Scientist: The surface this nanobody covers is mostly a loop, along with the start of the following helix, on DNA polymerase subunit beta from Cyanophyceae.

The target sequence is: MNLELLKEKREEIINIASKHGAYNVRVFGSVARGEADEKSDIDFLIDYDINEITPWFPVRLIRELENLLGKKVDVVTVNGLKQRIKERVLQEAINL

The starting binder is: ELQLVESGGGLVQAGGSLTVSCAASGFTISSYDGGWSRQAPGKERELVAYIFSNGRIWYEDTVKGRFTISRDNAKNTLYLQMNSLKPEDTAMYYCARPSFGPKFKMYWGQGTQVTVSG

The two are predicted to dock like this:
Amino acid sequence: MNLELLKEKREEIINIASKHGAYNVRVFGSVARGEADEKSDIDFLIDYDINEITPWFPVRLIRELENLLGKKVDVVTVNGLKQRIKERVLQEAINL
Amino acid sequence: ELQLVESGGGLVQAGGSLTVSCAASGFTISSYDGGWSRQAPGKERELVAYIFSNGRIWYEDTVKGRFTISRDNAKNTLYLQMNSLKPEDTAMYYCARPSFGPKFKMYWGQGTQVTVSG
């Protein structure tokens, strides 16, 4: 999965995220760096509204994105980033 | 070592009440989300009640008004009070906690059986 293919599904990804209380959907990691292969996970960075998230957040969001994309998906929040990598992830992240 | 141990299940007549408990060890229950799921024979496990770490509560529609989730931070224990029980509520009841880390993970207890007759 490369970034161009992900952007083709942008509306569907954003609609799924919004359903689970997530917004500001960004891509980071190997997809964002142009280094992804067929085995690469898709790493999303999101913000969320605590009053709108669904139980087990972000498990249900992850599962719906995996069903849409046919690839393993991780979803990370800014506060969930380890401090050592936070600056690098925020710099490399690409808005969807 | 992280553990979740359910208790308080049993046999109860329809219309009755029962409270199940989940004693947590190895972590502070108020620092995490917690939930109760149930699994009837031949069915998938379903979430019925959930408490977010900030105190917000969620219920599945078929249990709203009948079930109450709560926690006692001094005892490090999560509860599910079940009133107006129906035969359809018969299931193994599991408490669960999500995990932090690079990948999401769930910790589950062993479950406690609730059987509603009549």
């Amino acid at each position: 999965m490369n970034l161009e293919l992900l952007k083709e599904k942008r509306e569907e990804i954003i609609n799924i995220a919004s359903k689970h209380g997530a917004y500001n959907v960004r891509v980071f990691g190997s997809v964002a760096r142009g280094e992804a292969d067929e085995k690469s996970d898709i790493d999303f960075l999101i913000d969320y509204d605590i009053n709108e998230i669904t139980p087990w957040f972000p498990v249900r969001l992850i599962r719906e994105l995996e069903n849409l994309l046919g690839k393993k998906v991780d979803v990370v929040t800014v506060n969930g980033l380890k401090q050592r990598i936070k600056e690098r992830v925020l710099q490399e992240a690409i808005n969807l | 070592e992280l553990q979740l141990v359910e208790s308080g299940g049993g046999l109860v007549q329809a219309g009755g009440s029962l409270t199940v408990s989940c004693a947590a060890s190895g972590f502070t229950i108020s620092s995490y989300d917690g939930g109760w799921s149930r699994q009837a024979p031949g069915k998938e496990r379903e979430l019925v009640a959930y408490i977010f770490s900030n105190g917000r509560i969620w219920y599945e529609d078929t249990v709203k008004g009948r079930f109450t989730i709560s926690r006692d931070n001094a005892k490090n224990t999560l509860y599910l009070q079940m009133n107006s029980l129906k035969p359809e509520d018969t299931a193994m009841y599991y408490c669960a906690r999500p995990s932090f880390g690079p990948k999401f993970k769930m910790y589950w207890g062993q479950g406690t059986q609730v059987t509603v007759s009549g």

Numbering is sequential along each chain, with no antibody scheme. How do the two meet?

Colleague: Structures and outcomes alike are computed, not measured, and each effect reflects how a model rates the predicted interface. The target's P55 and W56 sit among side chains from the binder's framework, CDR2 and CDR3. On one side, CDR2 reaches back along the target loop to I50. On the other, CDR3 meets target P58 and V59 in the helix.

Scientist: With the starting design as the current lead, what does F52Q in CDR2 do?

Colleague: It is predicted to be deleterious. Binder F52 rests against target I53, T54 and P55, and polar glutamine probably cannot replace that broad, nonpolar ring. The mutant has no reliable pose, so its new contacts are unknown.

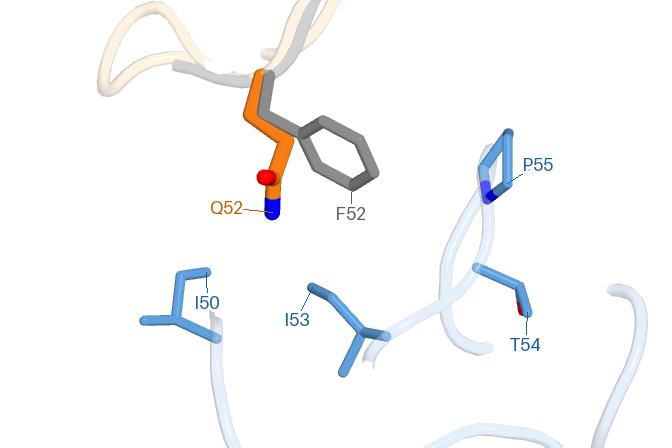
F52Q laid onto the earlier pose, with the old side chain in gray, the new one in orange and target I50, I53, T54 and P55 in blue. The close-ups each come from a single predicted structure, whose polar contacts are dashed; a bond that most other predictions lack is treated as absent in the text.

Scientist: What about R56L, also in CDR2?

Colleague: That mutant scores below the current lead. Binder R56 hydrogen bonds to the backbone of target I50 and I53 and lies against N51. A leucine side chain cannot donate hydrogen bonds, a likely reason, though the mutant's placement is uncertain.

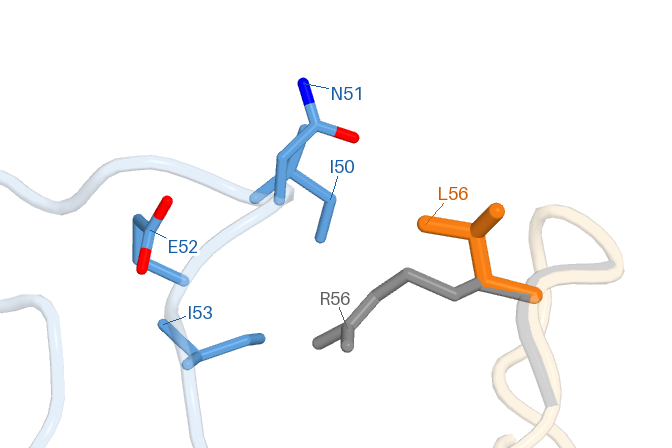
R56L laid onto the earlier pose, beside target I50, N51, E52 and I53.

Scientist: How does F52I fare?

Colleague: It scores below the current lead too, with no dependable docking. Isoleucine keeps the position nonpolar, which suggests that covering target I53, T54 and P55 takes the ring's shape as well as its hydrophobicity.

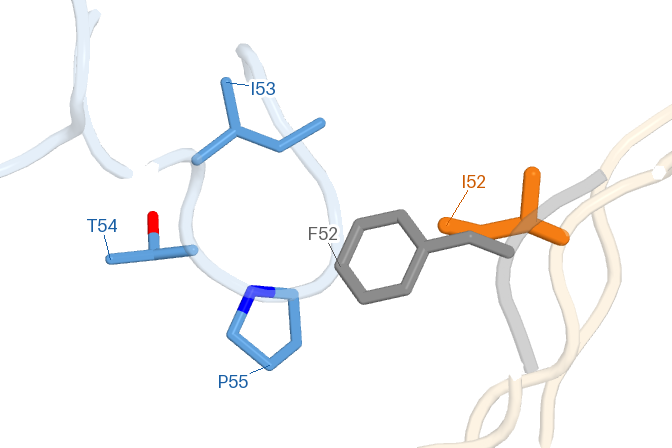
F52I with target I53, T54 and P55.

Scientist: And Y50L, in the same CDR?

Colleague: The prediction is deleterious. Binder Y50 lies against target P55 and W56 and hydrogen bonds to the W56 backbone. Leucine has neither the ring nor the hydroxyl, so both roles may suffer, but the modelled complex is too uncertain to separate them.

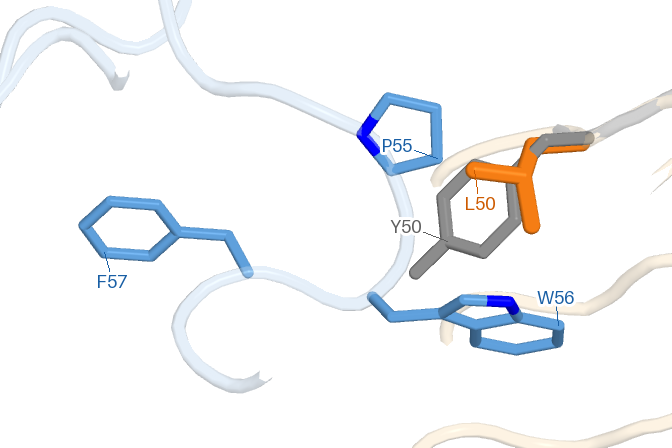
Y50L laid onto the earlier pose, near target P55, W56 and F57.

Scientist: What happens with R56F?

Colleague: It falls below the current lead, and no trustworthy pose emerges. Phenylalanine is bulky but has no donor for the backbone of target I50 and I53, so size alone seems a poor replacement for arginine.

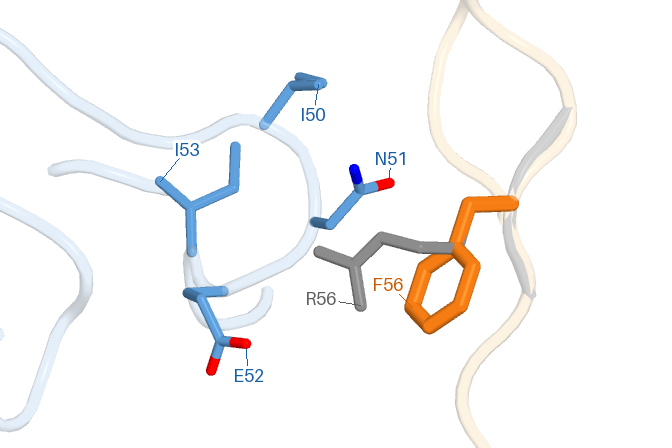
R56F laid onto the earlier pose, with target I50, N51, E52 and I53.

Scientist: Further along CDR2, what does W58D do?

Colleague: This substitution is predicted to be deleterious. Binder W58 sits against target P55, and aromatic faces generally pair well with proline rings. A small, charged aspartate presumably leaves the proline less covered, although the mutant cannot be placed with confidence.

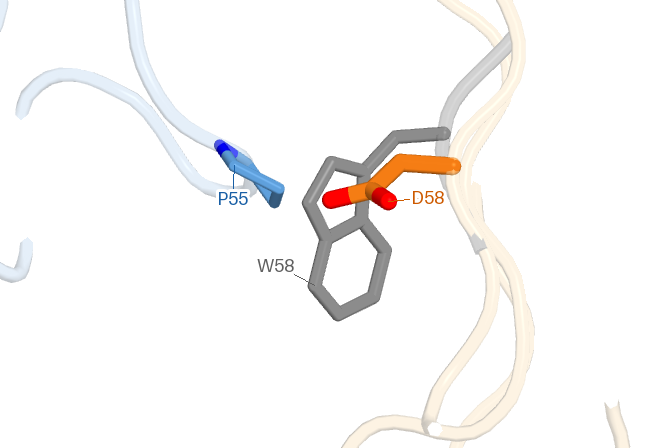
W58D beside target P55.

Scientist: Moving to CDR3, how about R97T?

Colleague: It is predicted to be neutral, and the current lead stays. Binder R97 only grazes target W56, and threonine makes no consistent contact. This arginine's length and charge appear to matter little to the interface.

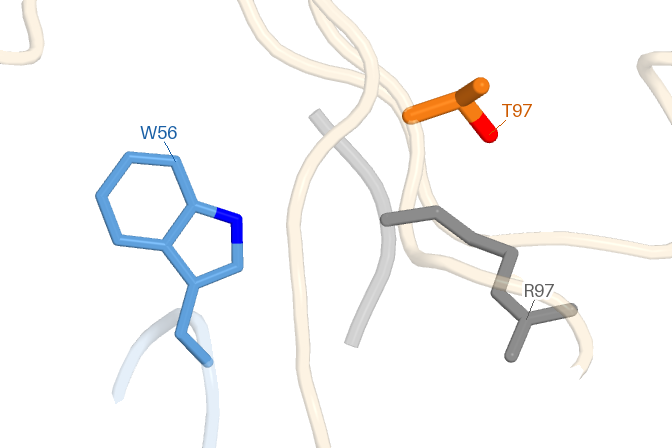
R97T near target W56.

Scientist: What does G101E, also in CDR3, do?

Colleague: It scores far above the current lead and takes its place. The glycine has no stable contact, whereas the glutamate hydrogen bonds to target Y48 and T77 and rests against Y48. Both carry hydroxyls, natural partners for a carboxylate.

Other contacts appear as well. Binder F100 settles against target Y48, binder N54 hydrogen bonds to target N51, and binder R56 adds a bond to that asparagine's backbone. The new anchor may therefore steady the whole interface.

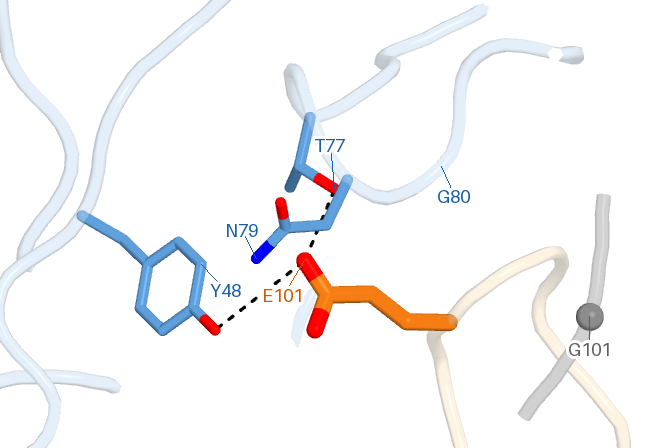
G101E with the old binder laid onto the new pose, showing target Y48, T77, N79 and G80.

Scientist: With E101 carried forward, what about F104P in CDR3?

Colleague: That is predicted to be deleterious. In the current lead, binder F104 covers target W56, P58 and V59, while proline only brushes V59. Binder R56 also loses its bond to the backbone of target I50. The lost nonpolar cover is a likely cause, and proline may also distort the loop.

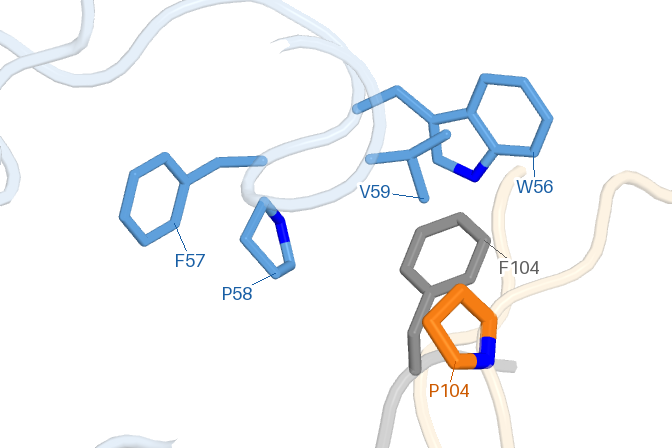
F104P with target W56, F57, P58 and V59.

Scientist: And P102S, in the same loop?

Colleague: The mutant scores below the current lead. Binder P102 makes glancing contact with target G80, and serine forms a hydrogen bond with it, backbone to backbone. Meanwhile, binder F100 leaves target Y48 and gains contact with V76. Proline's rigidity may hold CDR3 in a useful shape, and an added hydrogen bond need not help if the neighbours shift.

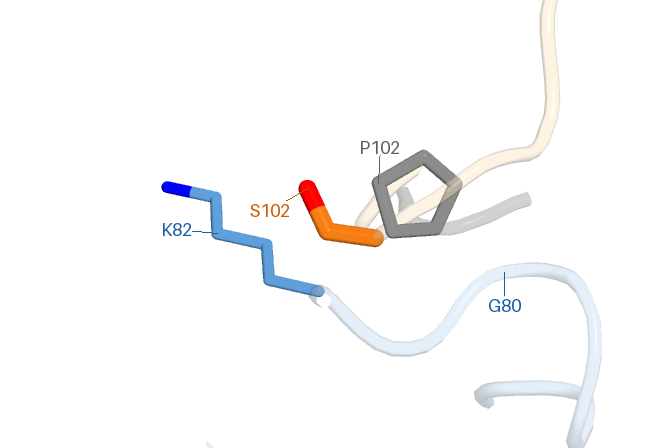
P102S with the old binder laid onto the new pose, showing target G80 and K82.

Scientist: Back in CDR2, how does R56T do?

Colleague: It is predicted to be strongly deleterious. Binder R56 now bonds to the backbone of target I50, N51 and I53, a stretch that threonine is probably too short to span. The mutant has no convincing pose to inspect.

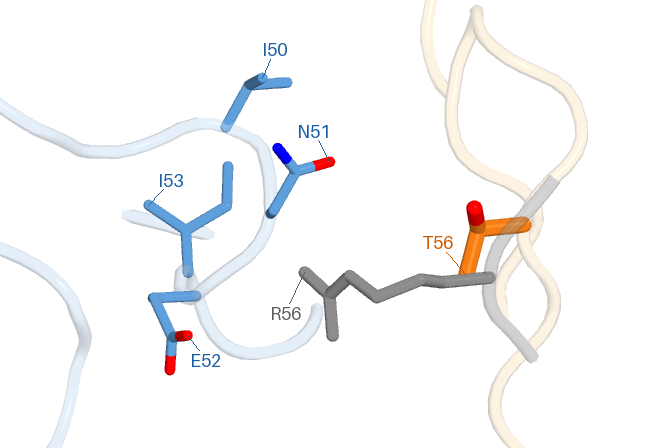
R56T beside target I50, N51, E52 and I53.

Scientist: What about R56M?

Colleague: It scores far below the current lead, and its docking is unresolved. Methionine is long and flexible, yet it cannot donate hydrogen bonds to the target backbone. Reach alone appears insufficient.

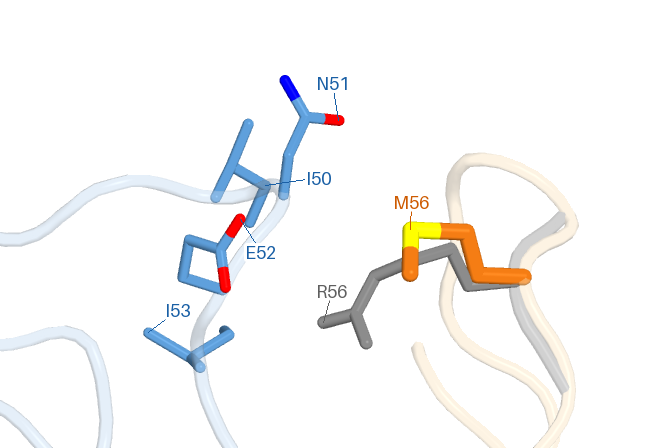
R56M laid onto the earlier pose, near target I50, N51, E52 and I53.

Scientist: What does E101L do in CDR3?

Colleague: The predicted effect is large and deleterious. The hydrogen bonds to target Y48 and T77 disappear, and leucine merely skims target G80. Binder F100 also loses contact with Y48 and T77, and binder R56 loses its bond to target I50. Since both glycine and leucine do far worse than glutamate, its polar tip probably matters more than simply filling the space.

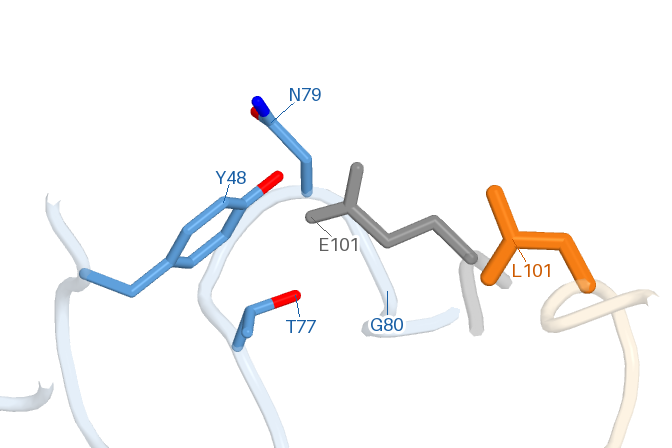
E101L with target Y48, T77, N79 and G80.

Scientist: And R56H?

Colleague: This mutant lands far below the current lead. Histidine can donate hydrogen bonds, but its compact ring probably cannot reach along the target backbone from I50 to I53 as arginine does. No reliable pose is available to check that.

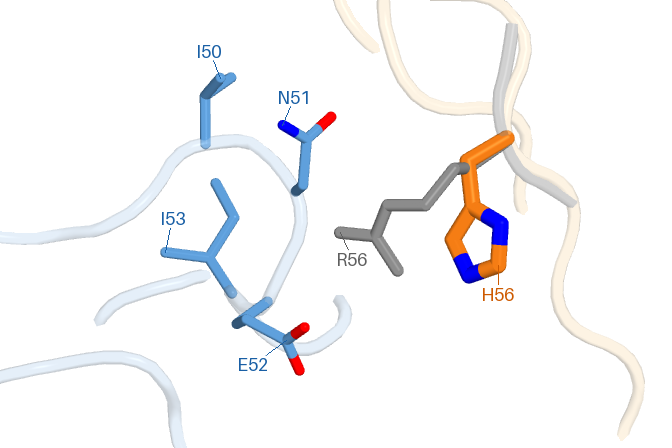
R56H laid onto the earlier pose, with target I50, N51, E52 and I53.

Scientist: How does P98S in CDR3 fare?

Colleague: It is predicted to be beneficial, and the mutant becomes the current lead. Binder P98 rests against target W56, whereas serine hardly reaches it, and binder F100 loses contact with target P58. Those losses do not explain the gain. Removing proline may let CDR3 settle more comfortably, but that is conjecture.

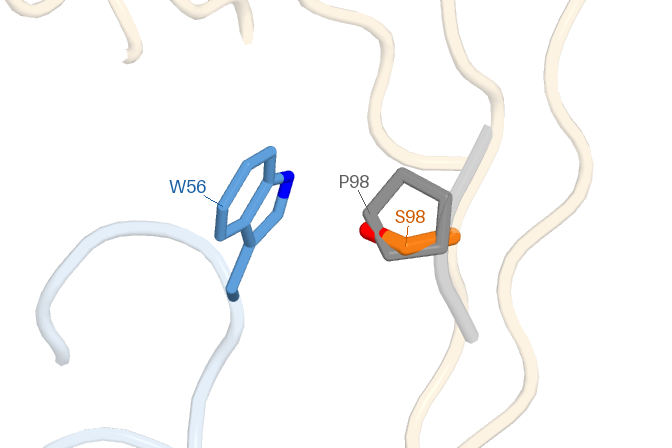
P98S beside target W56.

Scientist: With both S98 and E101 in place, what does F52I do?

Colleague: It scores far below the current lead. Isoleucine keeps contact with target I53 and picks up I50, but gives up T54 and P55. The substitution is unfavorable in both backgrounds, and here the contacts suggest that a branched side chain covers a different part of the loop than the ring does.

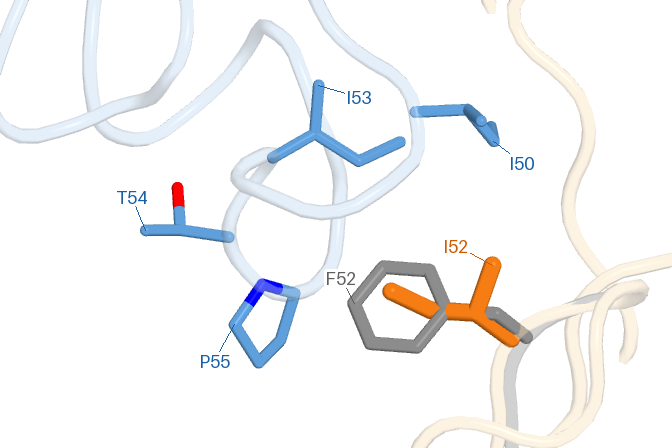
F52I with target I50, I53, T54 and P55.

Scientist: What about R56E?

Colleague: A strongly deleterious effect is predicted, with no settled pose. Arginine donates hydrogen bonds to the target backbone, while glutamate would presumably face those carbonyl oxygens with acceptors and a negative charge. The side chain that suits binder position 101 meets very different partners here.

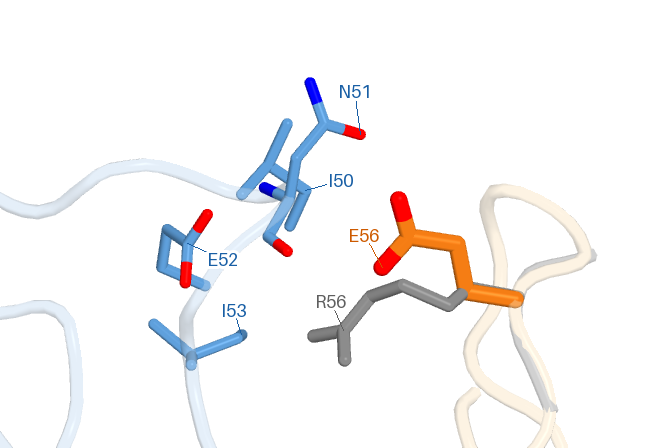
R56E laid onto the earlier pose, beside target I50, N51, E52 and I53.

Scientist: And F52L?

Colleague: It comes out far below the current lead. Leucine retains target P55 but loses I53 and T54, and binder Y50 loses its bond to the backbone of target W56. Leucine and isoleucine each keep a different end of phenylalanine's footprint, which suggests that the ring's value lies in spanning all of it.

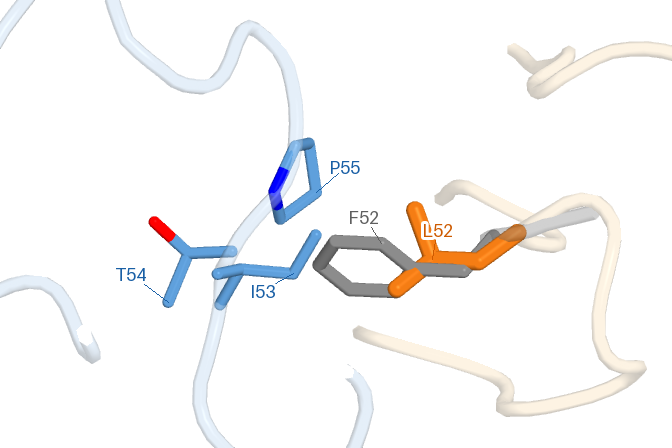
F52L with target I53, T54 and P55.

Scientist: Which design is best overall?

Colleague: The one carrying G101E and P98S. It scores far above the starting design, and its interface is predicted with confidence, though whether it really binds is unknown.

Its sequence is: ELQLVESGGGLVQAGGSLTVSCAASGFTISSYDGGWSRQAPGKERELVAYIFSNGRIWYEDTVKGRFTISRDNAKNTLYLQMNSLKPEDTAMYYCARSSFEPKFKMYWGQGTQVTVSG

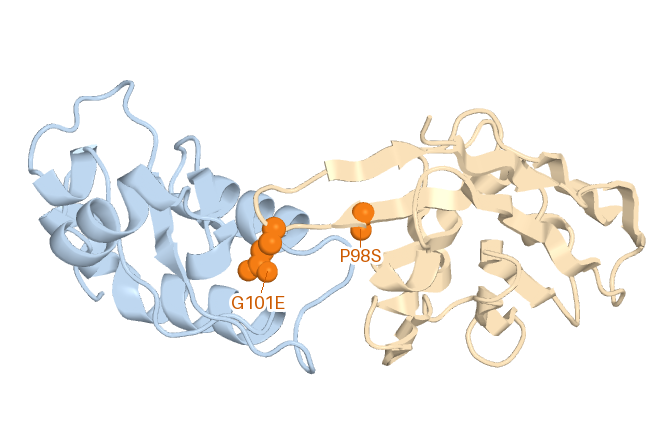
The whole final complex, with the target in pale blue, the binder in pale orange and the P98S and G101E side chains as orange spheres.

Scientist: So what does this target want from a binder?

Colleague: The predictions favor a nonpolar, largely aromatic centre with polar anchors on either side. Binder L47, Y50, F52 and W58 surround target P55, while binder L47, Y50, F104, M106 and W108 enclose target W56. Within that centre, binder Y50 adds a hydrogen bond to the target backbone, F52 spans target I53 to P55, and F104 extends onto target P58 and V59. Binder F100 covers target Y48, I53, F57 and T77, although its role, like those of binder L47, M106 and W108, is inferred from contacts alone.

For anchors, the predictions favor arginine at binder position 56, donating to the backbone of target I50, N51 and I53, and glutamate at binder position 101, accepting from target Y48 and T77. Elsewhere in CDR3, they prefer serine to proline at 98 but proline to serine at 102, and they accept either arginine or threonine at 97.

They argue against trading the binder's rings at 50, 52, 58 or 104 for smaller side chains, against glycine or leucine at 101, and against shorter, nonpolar or acidic replacements for the arginine at 56.